The target is peroxynitrite isomerase.

Target sequence: MIEIPTDLPADLVPLSWLIGVWEGTGVIDYEADGRTFSGEFAHSVSFSHDGGDFLNYSARAWLLDGDDRRPLVSETGYWRVPRPATDADAGPALLPPTEAAPPRTADDVETLRTAEGGFPLEVSLAHSNGVLELYLGQVRGPRIDLASDAVVRTAGAKPYASATRIYGLVDDHLLWAWDIAAFGRELASHASARLARAE

Starting minibinder sequence: SNFSIAQRFFLDTLEETLANPNDTEEYKRMIIEFIKRELRNYTAEQIEAMMAELRRRAADSPNPAFVEEVLRVFQERKEELERQ

This is the structural model for those sequences.
Amino acid sequence: MIEIPTDLPADLVPLSWLIGVWEGTGVIDYEADGRTFSGEFAHSVSFSHDGGDFLNYSARAWLLDGDDRRPLVSETGYWRVPRPATDADAGPALLPPTEAAPPRTADDVETLRTAEGGFPLEVSLAHSNGVLELYLGQVRGPRIDLASDAVVRTAGAKPYASATRIYGLVDDHLLWAWDIAAFGRELASHASARLARAE
Amino acid sequence: SNFSIAQRFFLDTLEETLANPNDTEEYKRMIIEFIKRELRNYTAEQIEAMMAELRRRAADSPNPAFVEEVLRVFQERKEELERQ
């Protein structure tokens, strides 16, 4: 039997523990401006890559209501360890690189490590309901901390001003907790989830 | 039930977590950070009730020293709230 190894790009190594499909449940418990939200949801999260320096991310959720599963907001986007762009990098948009460079190495990635021992992290997300978010934060081993740097809403979107998130790998489960500032309320917990790798 | 949906989810998650024999310092630190974040949502009375329940659910944990460490985190937050 011939086995062809698939090498993970060096820039994805700090995020490698995220790669795959995760499924499980979470809870919503939130109150703002006279509105009360409470419930359990089924949840599916996917991280994949195409050999570049970013992960493709998607997440879906369904409110569990007796025997019914009703769709909640979906989100999609990109997760990456940021670095200054050079002429060897593509972009902006579809503009090609104007210089060649050798493949990036583990040593190149190590130069990005912060004084705290982790790597900086940039996450760009689009919600299915007219909210766009840019998160900045860091990854340290199997732990990620994010805070929104910018939030943009289309004219029809409900109030949503800022957020923080944490992700962690615990006992082969992906856990996350998500705080939001919505409906005029200052930042507060609104949802959390626990997901297993899907089989 | 005596517990909210968020409290039940939290206790269920802790019970499963504390059944794991892993006790590396990095693992424990990460769990404590999640716990501290979640405990911001509860009153001292709610925390006291959850401590009692956690003792019952984690009675057979393979890591009883870590269970006591977690309960100390609950107690510290409860005491902080009671000083207000």

All structures and all effects of sequence changes described here are computational predictions, not measurements.

## Step 1: Arg40Ser

The Arg40Ser variant's predicted grip on the target is far looser than that of the starting design. Arg40, in the binder's second helix, forms a salt bridge with target Asp179. Serine is short and uncharged, and the variant has no reliable bound structure. Losing a positive charge beside the target's carboxylate may contribute, although the contacts cannot show that the bridge itself is decisive. The starting design remains the current lead.

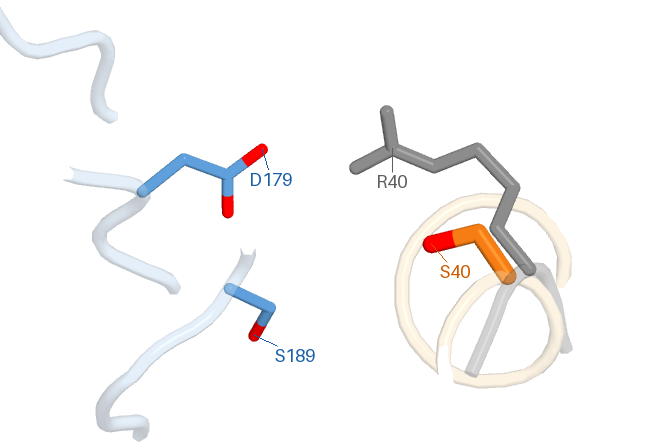
Arg40Ser near target Asp179 and Ser189, with the old side chain in gray, the new one in orange and target residues in blue. Dashes in these pictures mark polar contacts in a single prediction; a bond that most other predictions lack is treated as absent in the text.

## Step 2: Glu16Gln

Predicted binding deteriorates sharply after Glu16Gln. Glu16, in the binder's first helix, makes a salt bridge with target Arg194, whereas the glutamine variant cannot be placed on the target with confidence. Glutamine keeps roughly the shape of glutamate but is neutral, which suggests that the negative charge matters here. The mutation is dropped.

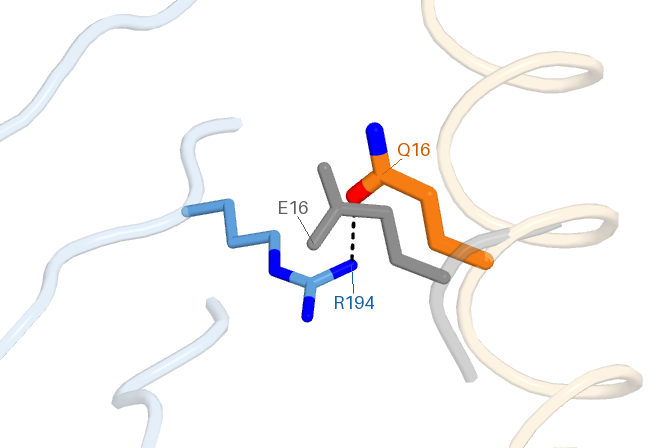
Glu16Gln beside target Arg194.

## Step 3: Glu26Asn and Arg37Gly

According to the prediction, the variant with Glu26Asn and Arg37Gly binds far worse than the current lead. In the binder's second helix, Glu26 only grazes target Arg140, while Arg37 hydrogen-bonds to target Thr164, rests against Ile166 and pairs with Asp179. No dependable complex emerges for the variant. Glycine removes that well-connected side chain and tends to destabilize helices, making it the likelier cause, but the mutations are not tested separately. Neither is kept.

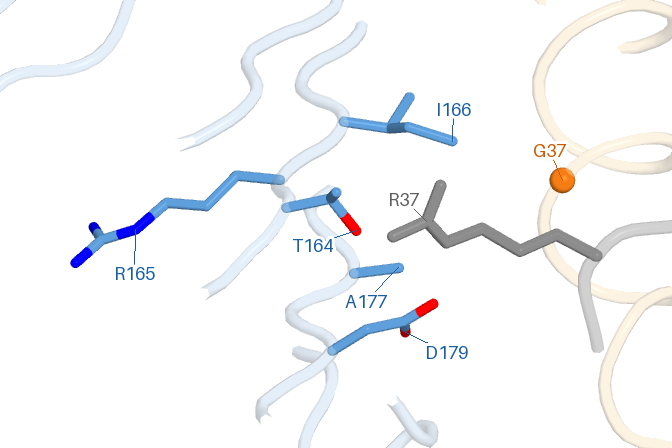
Arg37Gly with target Thr164, Ile166 and Asp179.

## Step 4: Tyr27Glu

Bearing Tyr27Glu, the binder is predicted to bind much more strongly. Tyr27, in its second helix, lies against target Val170 and Asp171 and hydrogen-bonds to the latter. Glutamate gives up the ring's packing and accepts a hydrogen bond from the backbone of Asp171. That bond may anchor the binder to this target loop, but the contacts do not fully explain the gain, since binder Glu27 and Asp23 now both lie near the like charge of Asp171. The variant becomes the current lead.

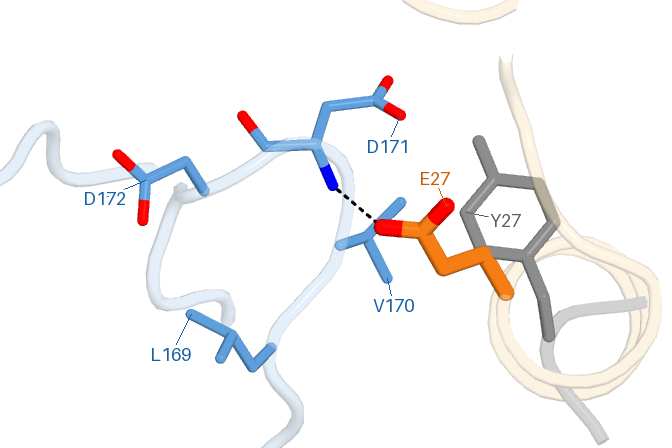
Tyr27Glu with target Leu169, Val170, Asp171 and Asp172.

## Step 5: Met30Ile

The calculations indicate that Met30Ile favors complex formation. Met30, in the binder's second helix, contacts target Arg143, Gly168 and Val170. Isoleucine keeps Arg143 and Val170 and meets Pro142 in place of Gly168, while binder Glu27 settles against target Val170. A branched aliphatic side chain may fit this patch with less loss of freedom than flexible methionine. The mutation joins Tyr27Glu in the current lead.

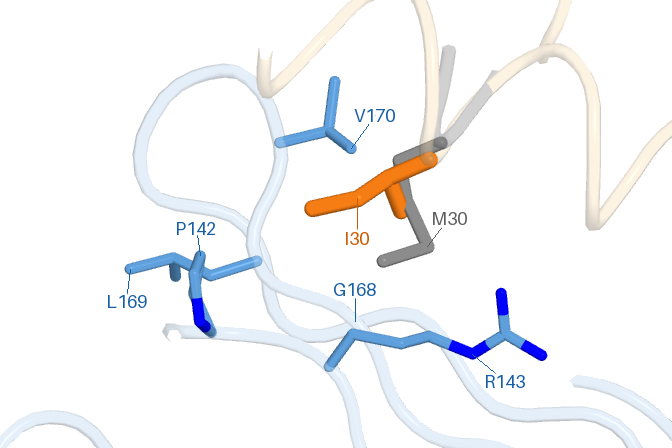
Met30Ile with target Pro142, Arg143, Gly168 and Val170.

## Step 6: Ala6Trp

The Ala6Trp variant's modelled hold on the target is far looser than before. Ala6, in the binder's first helix, sits against target Asp29. With tryptophan there, the prediction finds no convincing binding arrangement, plausibly because the indole ring cannot fit a space that suits a methyl group. Alanine is retained.

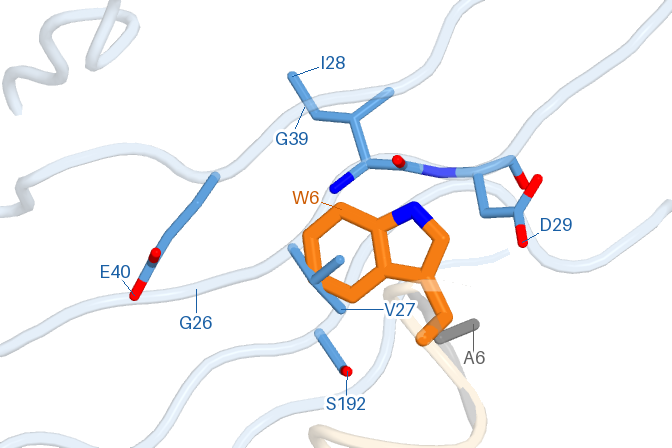
The Ala6Trp variant laid onto the earlier design's pose, near target Val27, Ile28 and Asp29.

## Step 7: Ile31Leu

Computed binding remains comparable after Ile31Leu. Ile31, in the binder's second helix, rests on target Val170, whereas leucine only brushes Val170 and Leu175. Elsewhere, binder Ile30 reaches target Gly168, binder Glu33 forms a salt bridge with target Arg143, and binder Phe34 meets target Ala177. The close approach of like charges between binder Glu27 and target Asp171 also disappears. These shifts bring no net advantage, and the current lead stands.

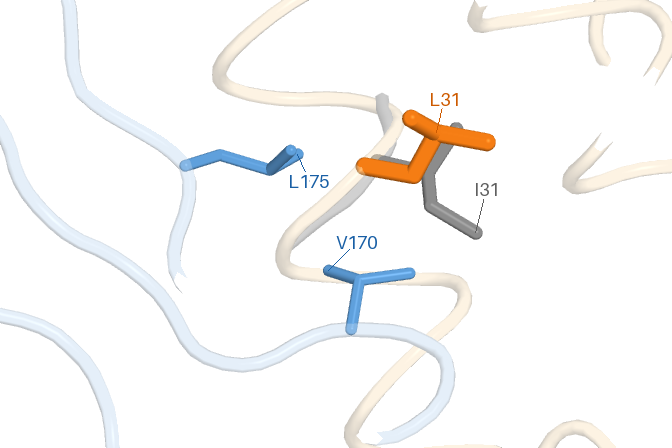
Ile31Leu with target Val170 and Leu175.

## Step 8: Ile31Phe and Phe34Asn

The prediction has the variant with Ile31Phe and Phe34Asn binding far worse than the current lead. Binder Ile31 contacts target Val170, and binder Phe34, a helical turn away, covers the target's strands at Ile166, Tyr167, Gly168, Leu175 and Trp176. The variant's position on the target is uncertain. Small, polar asparagine probably cannot replace the ring on this largely nonpolar surface, and phenylalanine at position 31 may cause crowding, but their shares are unresolved. Both are discarded.

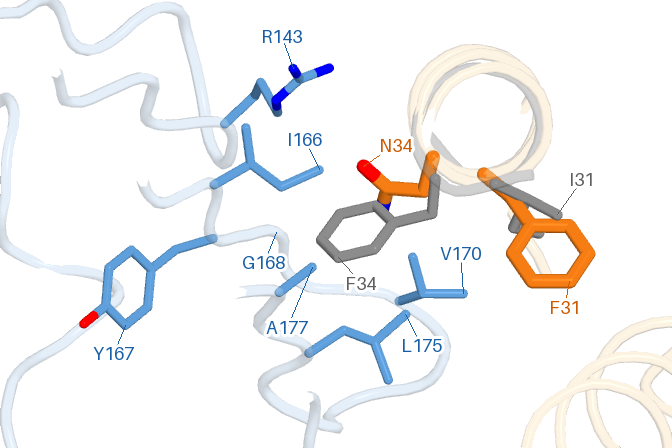
The Ile31Phe and Phe34Asn variant laid onto the earlier design's pose, with target Ile166, Gly168, Val170 and Leu175.

## Step 9: Glu16Asp and Glu26Met

Carrying Glu16Asp and Glu26Met, the binder is expected to bind with about the same strength. In the current lead, Glu16 makes only marginal contact with target Arg194, while the shorter aspartate forms a salt bridge with it. Binder position 26 leans on target Pro142 as either glutamate or methionine, and binder Phe34 adds a contact with target Ala177. Together with step 2, this suggests that charge matters more than length at position 16. Neither mutation is carried forward.

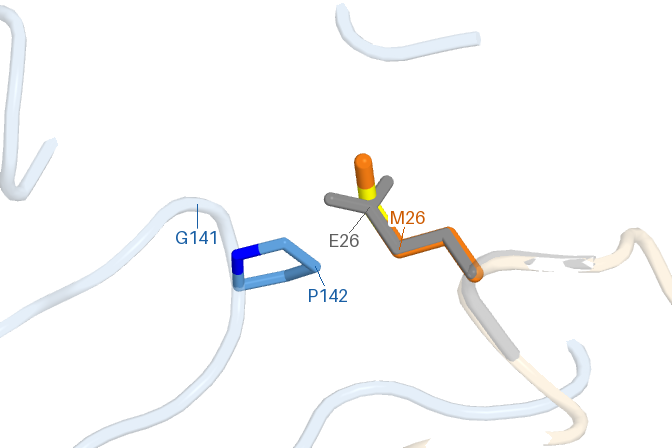
Glu26Met with target Gly141 and Pro142.

## Step 10: Ile5Ala

In the calculations, Ile5Ala is neutral toward complex formation. Ile5, in the binder's first helix, spreads over target Val27, Asp29, Gly39 and Glu40, while alanine scarcely reaches Val27. Binder Ala6 gains contact with target Val27, and binder Phe34 with target Ala177. Either these adjustments compensate or the isoleucine contributes less than its footprint suggests. The current lead is unchanged.

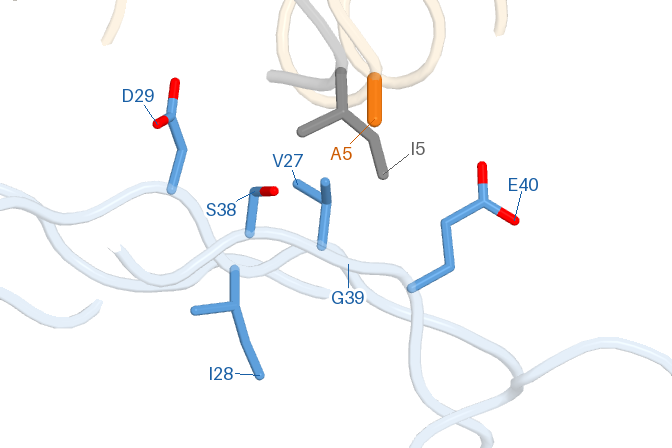
Ile5Ala with target Val27, Asp29, Gly39 and Glu40.

## Step 11: Thr17Ile

The Thr17Ile variant's predicted grip is no tighter or looser than before. Thr17, in the binder's first helix, skims target Val170 and Asp171, and isoleucine skims only Asp171. A salt bridge also appears between binder Glu33 and target Arg143. Position 17 seems too peripheral for extra hydrophobic surface to help, and threonine stays.

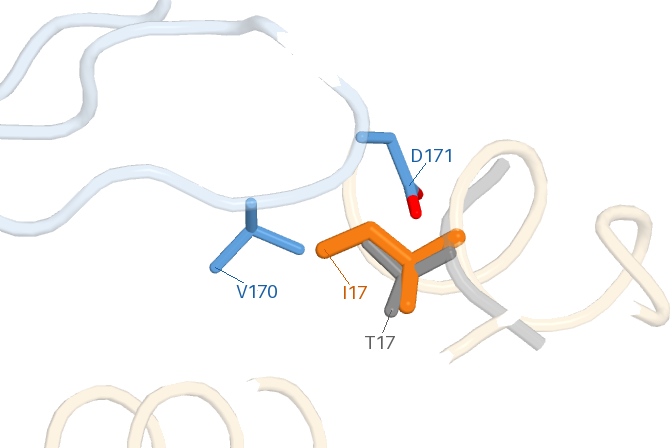
Thr17Ile with target Val170 and Asp171.

## Step 12: Asp23Leu and Ile31Leu

After Asp23Leu and Ile31Leu, predicted binding improves. Asp23, in the loop between the binder's first and second helices, holds a negative charge near target Asp171, while leucine rests against that residue without repelling it. As in step 7, Leu31 touches target Val170 and Leu175 only lightly, binder Glu33 pairs with target Arg143, and the charge of binder Glu27 no longer sits close to that of Asp171.

Because Ile31Leu alone is neutral in the same background, the gain probably comes from Asp23Leu, perhaps through relief of repulsion. Both mutations enter the current lead.

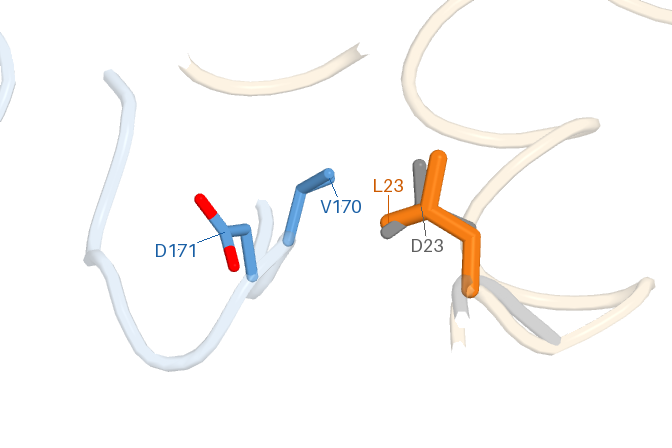
Asp23Leu with target Val170 and Asp171.

## Step 13: Ile30Val and Glu33Gly

According to the prediction, the variant with Ile30Val and Glu33Gly binds much as the current lead does. Binder Ile30 contacts target Pro142, Arg143, Gly168 and Val170, of which the smaller valine keeps Gly168 and Val170. Glycine removes the salt bridge from binder Glu33 to target Arg143. Binder Leu31 closes onto target Val170, while binder Arg40 loses its bridge to target Asp179. Neither bridge appears essential in this background. The mutations are not adopted.

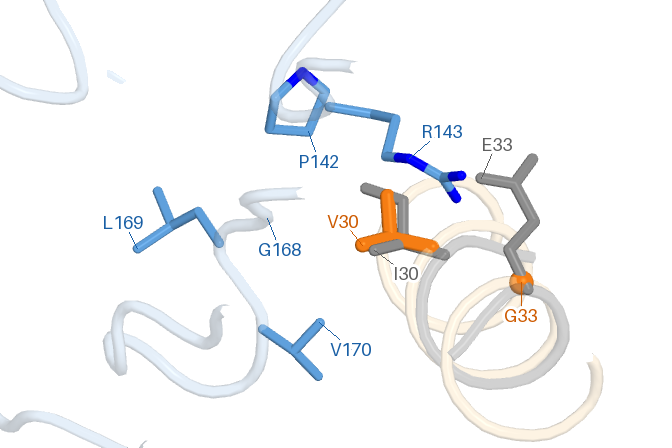
Ile30Val and Glu33Gly with target Pro142, Arg143, Gly168 and Val170.

## Step 14: Arg37His

With Arg37His, the binder's computed binding strength is essentially unchanged. Histidine preserves arginine's contact with target Ile166, loses the hydrogen bond to Thr164 and replaces the salt bridge to Asp179 with a hydrogen bond. Packing combined with a polar link to Asp179 may therefore suffice here. Binder Arg40 again loses its salt bridge without evident cost, so that bridge alone may not explain step 1. The current lead keeps Arg37.

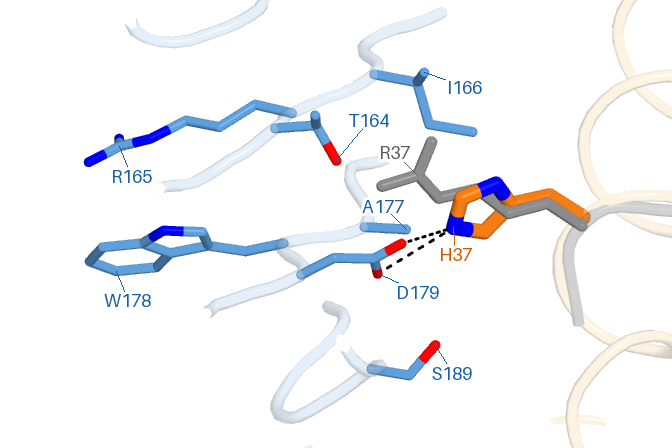
Arg37His with target Thr164, Ile166 and Asp179.

## Step 15: Ile30Leu

The calculations find that Ile30Leu neither favors nor disfavors complex formation. Leucine covers the same target residues as isoleucine, namely Pro142, Arg143, Gly168 and Val170, so the location of the branch seems unimportant. Binder Arg40 gains a hydrogen bond to target Ser189. Binder Leu23 loses contact with target Asp171, which fits the idea that removing aspartate matters more there than adding packing. Ile30 is retained.

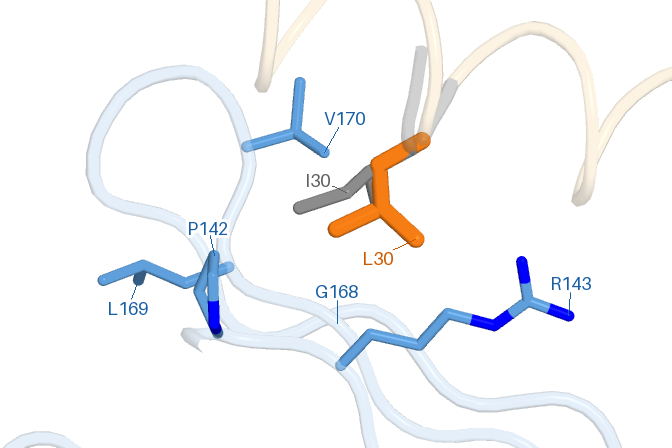
Ile30Leu with target Pro142, Arg143, Gly168 and Val170.

## Step 16: Ile30Val and Phe34Tyr

The variant with Ile30Val and Phe34Tyr has a far looser predicted grip than the current lead. The modelled binder shifts, with Tyr34 leaving the target's Ile166 and Leu175 patch to lie against Arg140 and hydrogen-bond to Arg143. Binder Val30 moves to target Glu116, and binder Ile5, Leu23 and Arg40 lose their respective contacts with target Glu40, Asp171 and Asp179.

Since valine is tolerated in step 13, albeit alongside Glu33Gly, tyrosine is the likelier cause. Its hydroxyl may find neither room nor a partner where phenylalanine sits. Neither mutation is kept.

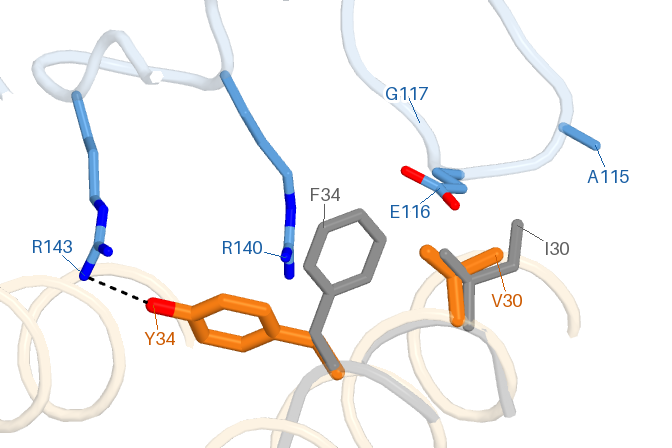
Ile30Val and Phe34Tyr, with the old binder laid onto the new pose, near target Glu116, Arg140 and Arg143.

## Step 17: Glu27Lys

Modelled binding deteriorates after Glu27Lys. Lysine keeps glutamate's contact with target Val170 but loses the hydrogen bond to the Asp171 backbone, and binder Arg40 loses its salt bridge with target Asp179. Although a positive charge might seem suited to this acidic target loop, lysine forms no salt bridge there. As in step 4, accepting the backbone hydrogen bond appears to count for more than matching charges. Glu27 stays.

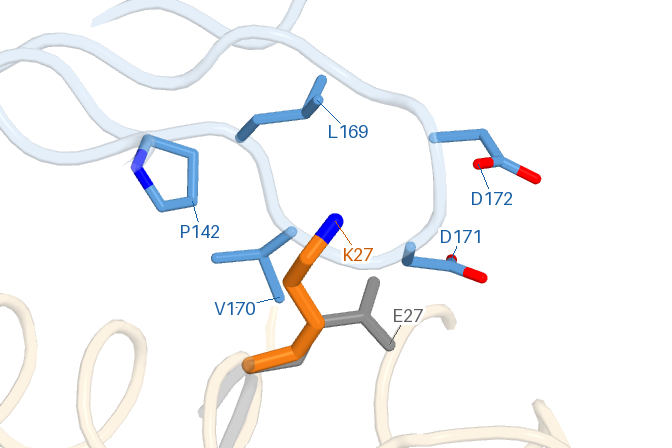
Glu27Lys with target Val170, Asp171 and Asp172.

## Step 18: Phe34Glu and Arg37His

The variant with Phe34Glu and Arg37His is predicted to bind far worse than the current lead. Before mutation, binder Phe34 covers the target surface around Ile166 and Leu175, and binder Arg37 engages target Thr164, Ile166 and Asp179. Afterward, no bound arrangement is trustworthy. Arg37His alone is neutral in step 14, which points to Phe34Glu, presumably because burying a carboxylate on a nonpolar patch is costly. Both mutations are dropped.

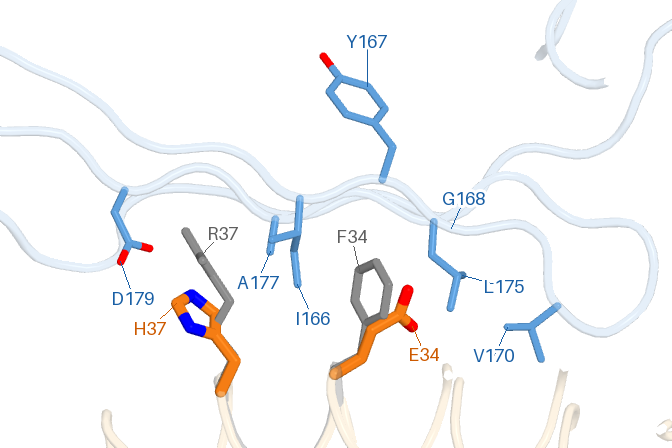
The Phe34Glu and Arg37His variant laid onto the earlier design's pose, with target Ile166, Gly168, Leu175 and Asp179.

## Final design and target preferences

The best design overall is that of step 12, which carries Asp23Leu, Tyr27Glu, Met30Ile and Ile31Leu. Its interface is modelled with confidence, and it is predicted to bind far better than the starting design.

Final sequence: SNFSIAQRFFLDTLEETLANPNLTEEEKRILIEFIKRELRNYTAEQIEAMMAELRRRAADSPNPAFVEEVLRVFQERKEELERQ

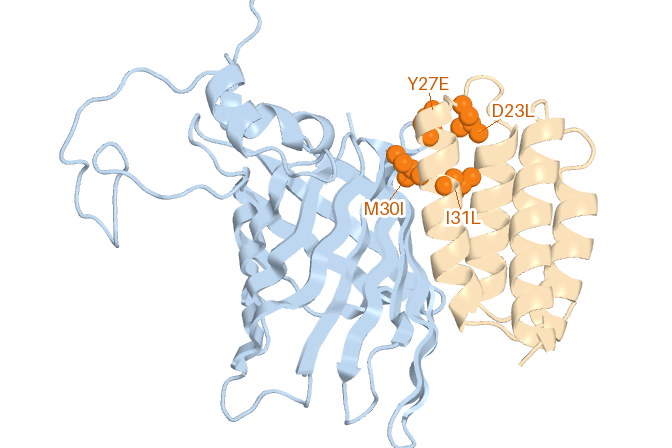
The whole final complex, with the target in pale blue, the binder in pale orange and the side chains that differ from the start as orange spheres.

The predictions favor a binder that lays two helices across the target's strands, with phenylalanine at binder position 34 on the patch around target Ile166, Gly168 and Leu175. Binder position 30 suits a branched aliphatic residue against target Val170, with isoleucine and leucine comparable. Beside target Asp171, the favored binder residues are glutamate at 27, which bonds to the backbone, and leucine rather than aspartate at 23. Near target Asp179, they are arginine or histidine at 37 and arginine rather than serine at 40.

On the binder's first helix, the predictions favor an acidic residue at 16, facing target Arg194, and a small one at 6. Binder Phe9, Thr13, Asn20 and Asn41 also contact the target but are untested, while positions 5, 17, 26, 31 and 33 each tolerate at least one replacement. The changes the predictions argue against are great bulk at 6, loss of charge at 16 or 40, lysine or tyrosine at 27 and, on the evidence of paired mutations, glycine at 37 and any polar or charged group at 34, even the hydroxyl of tyrosine.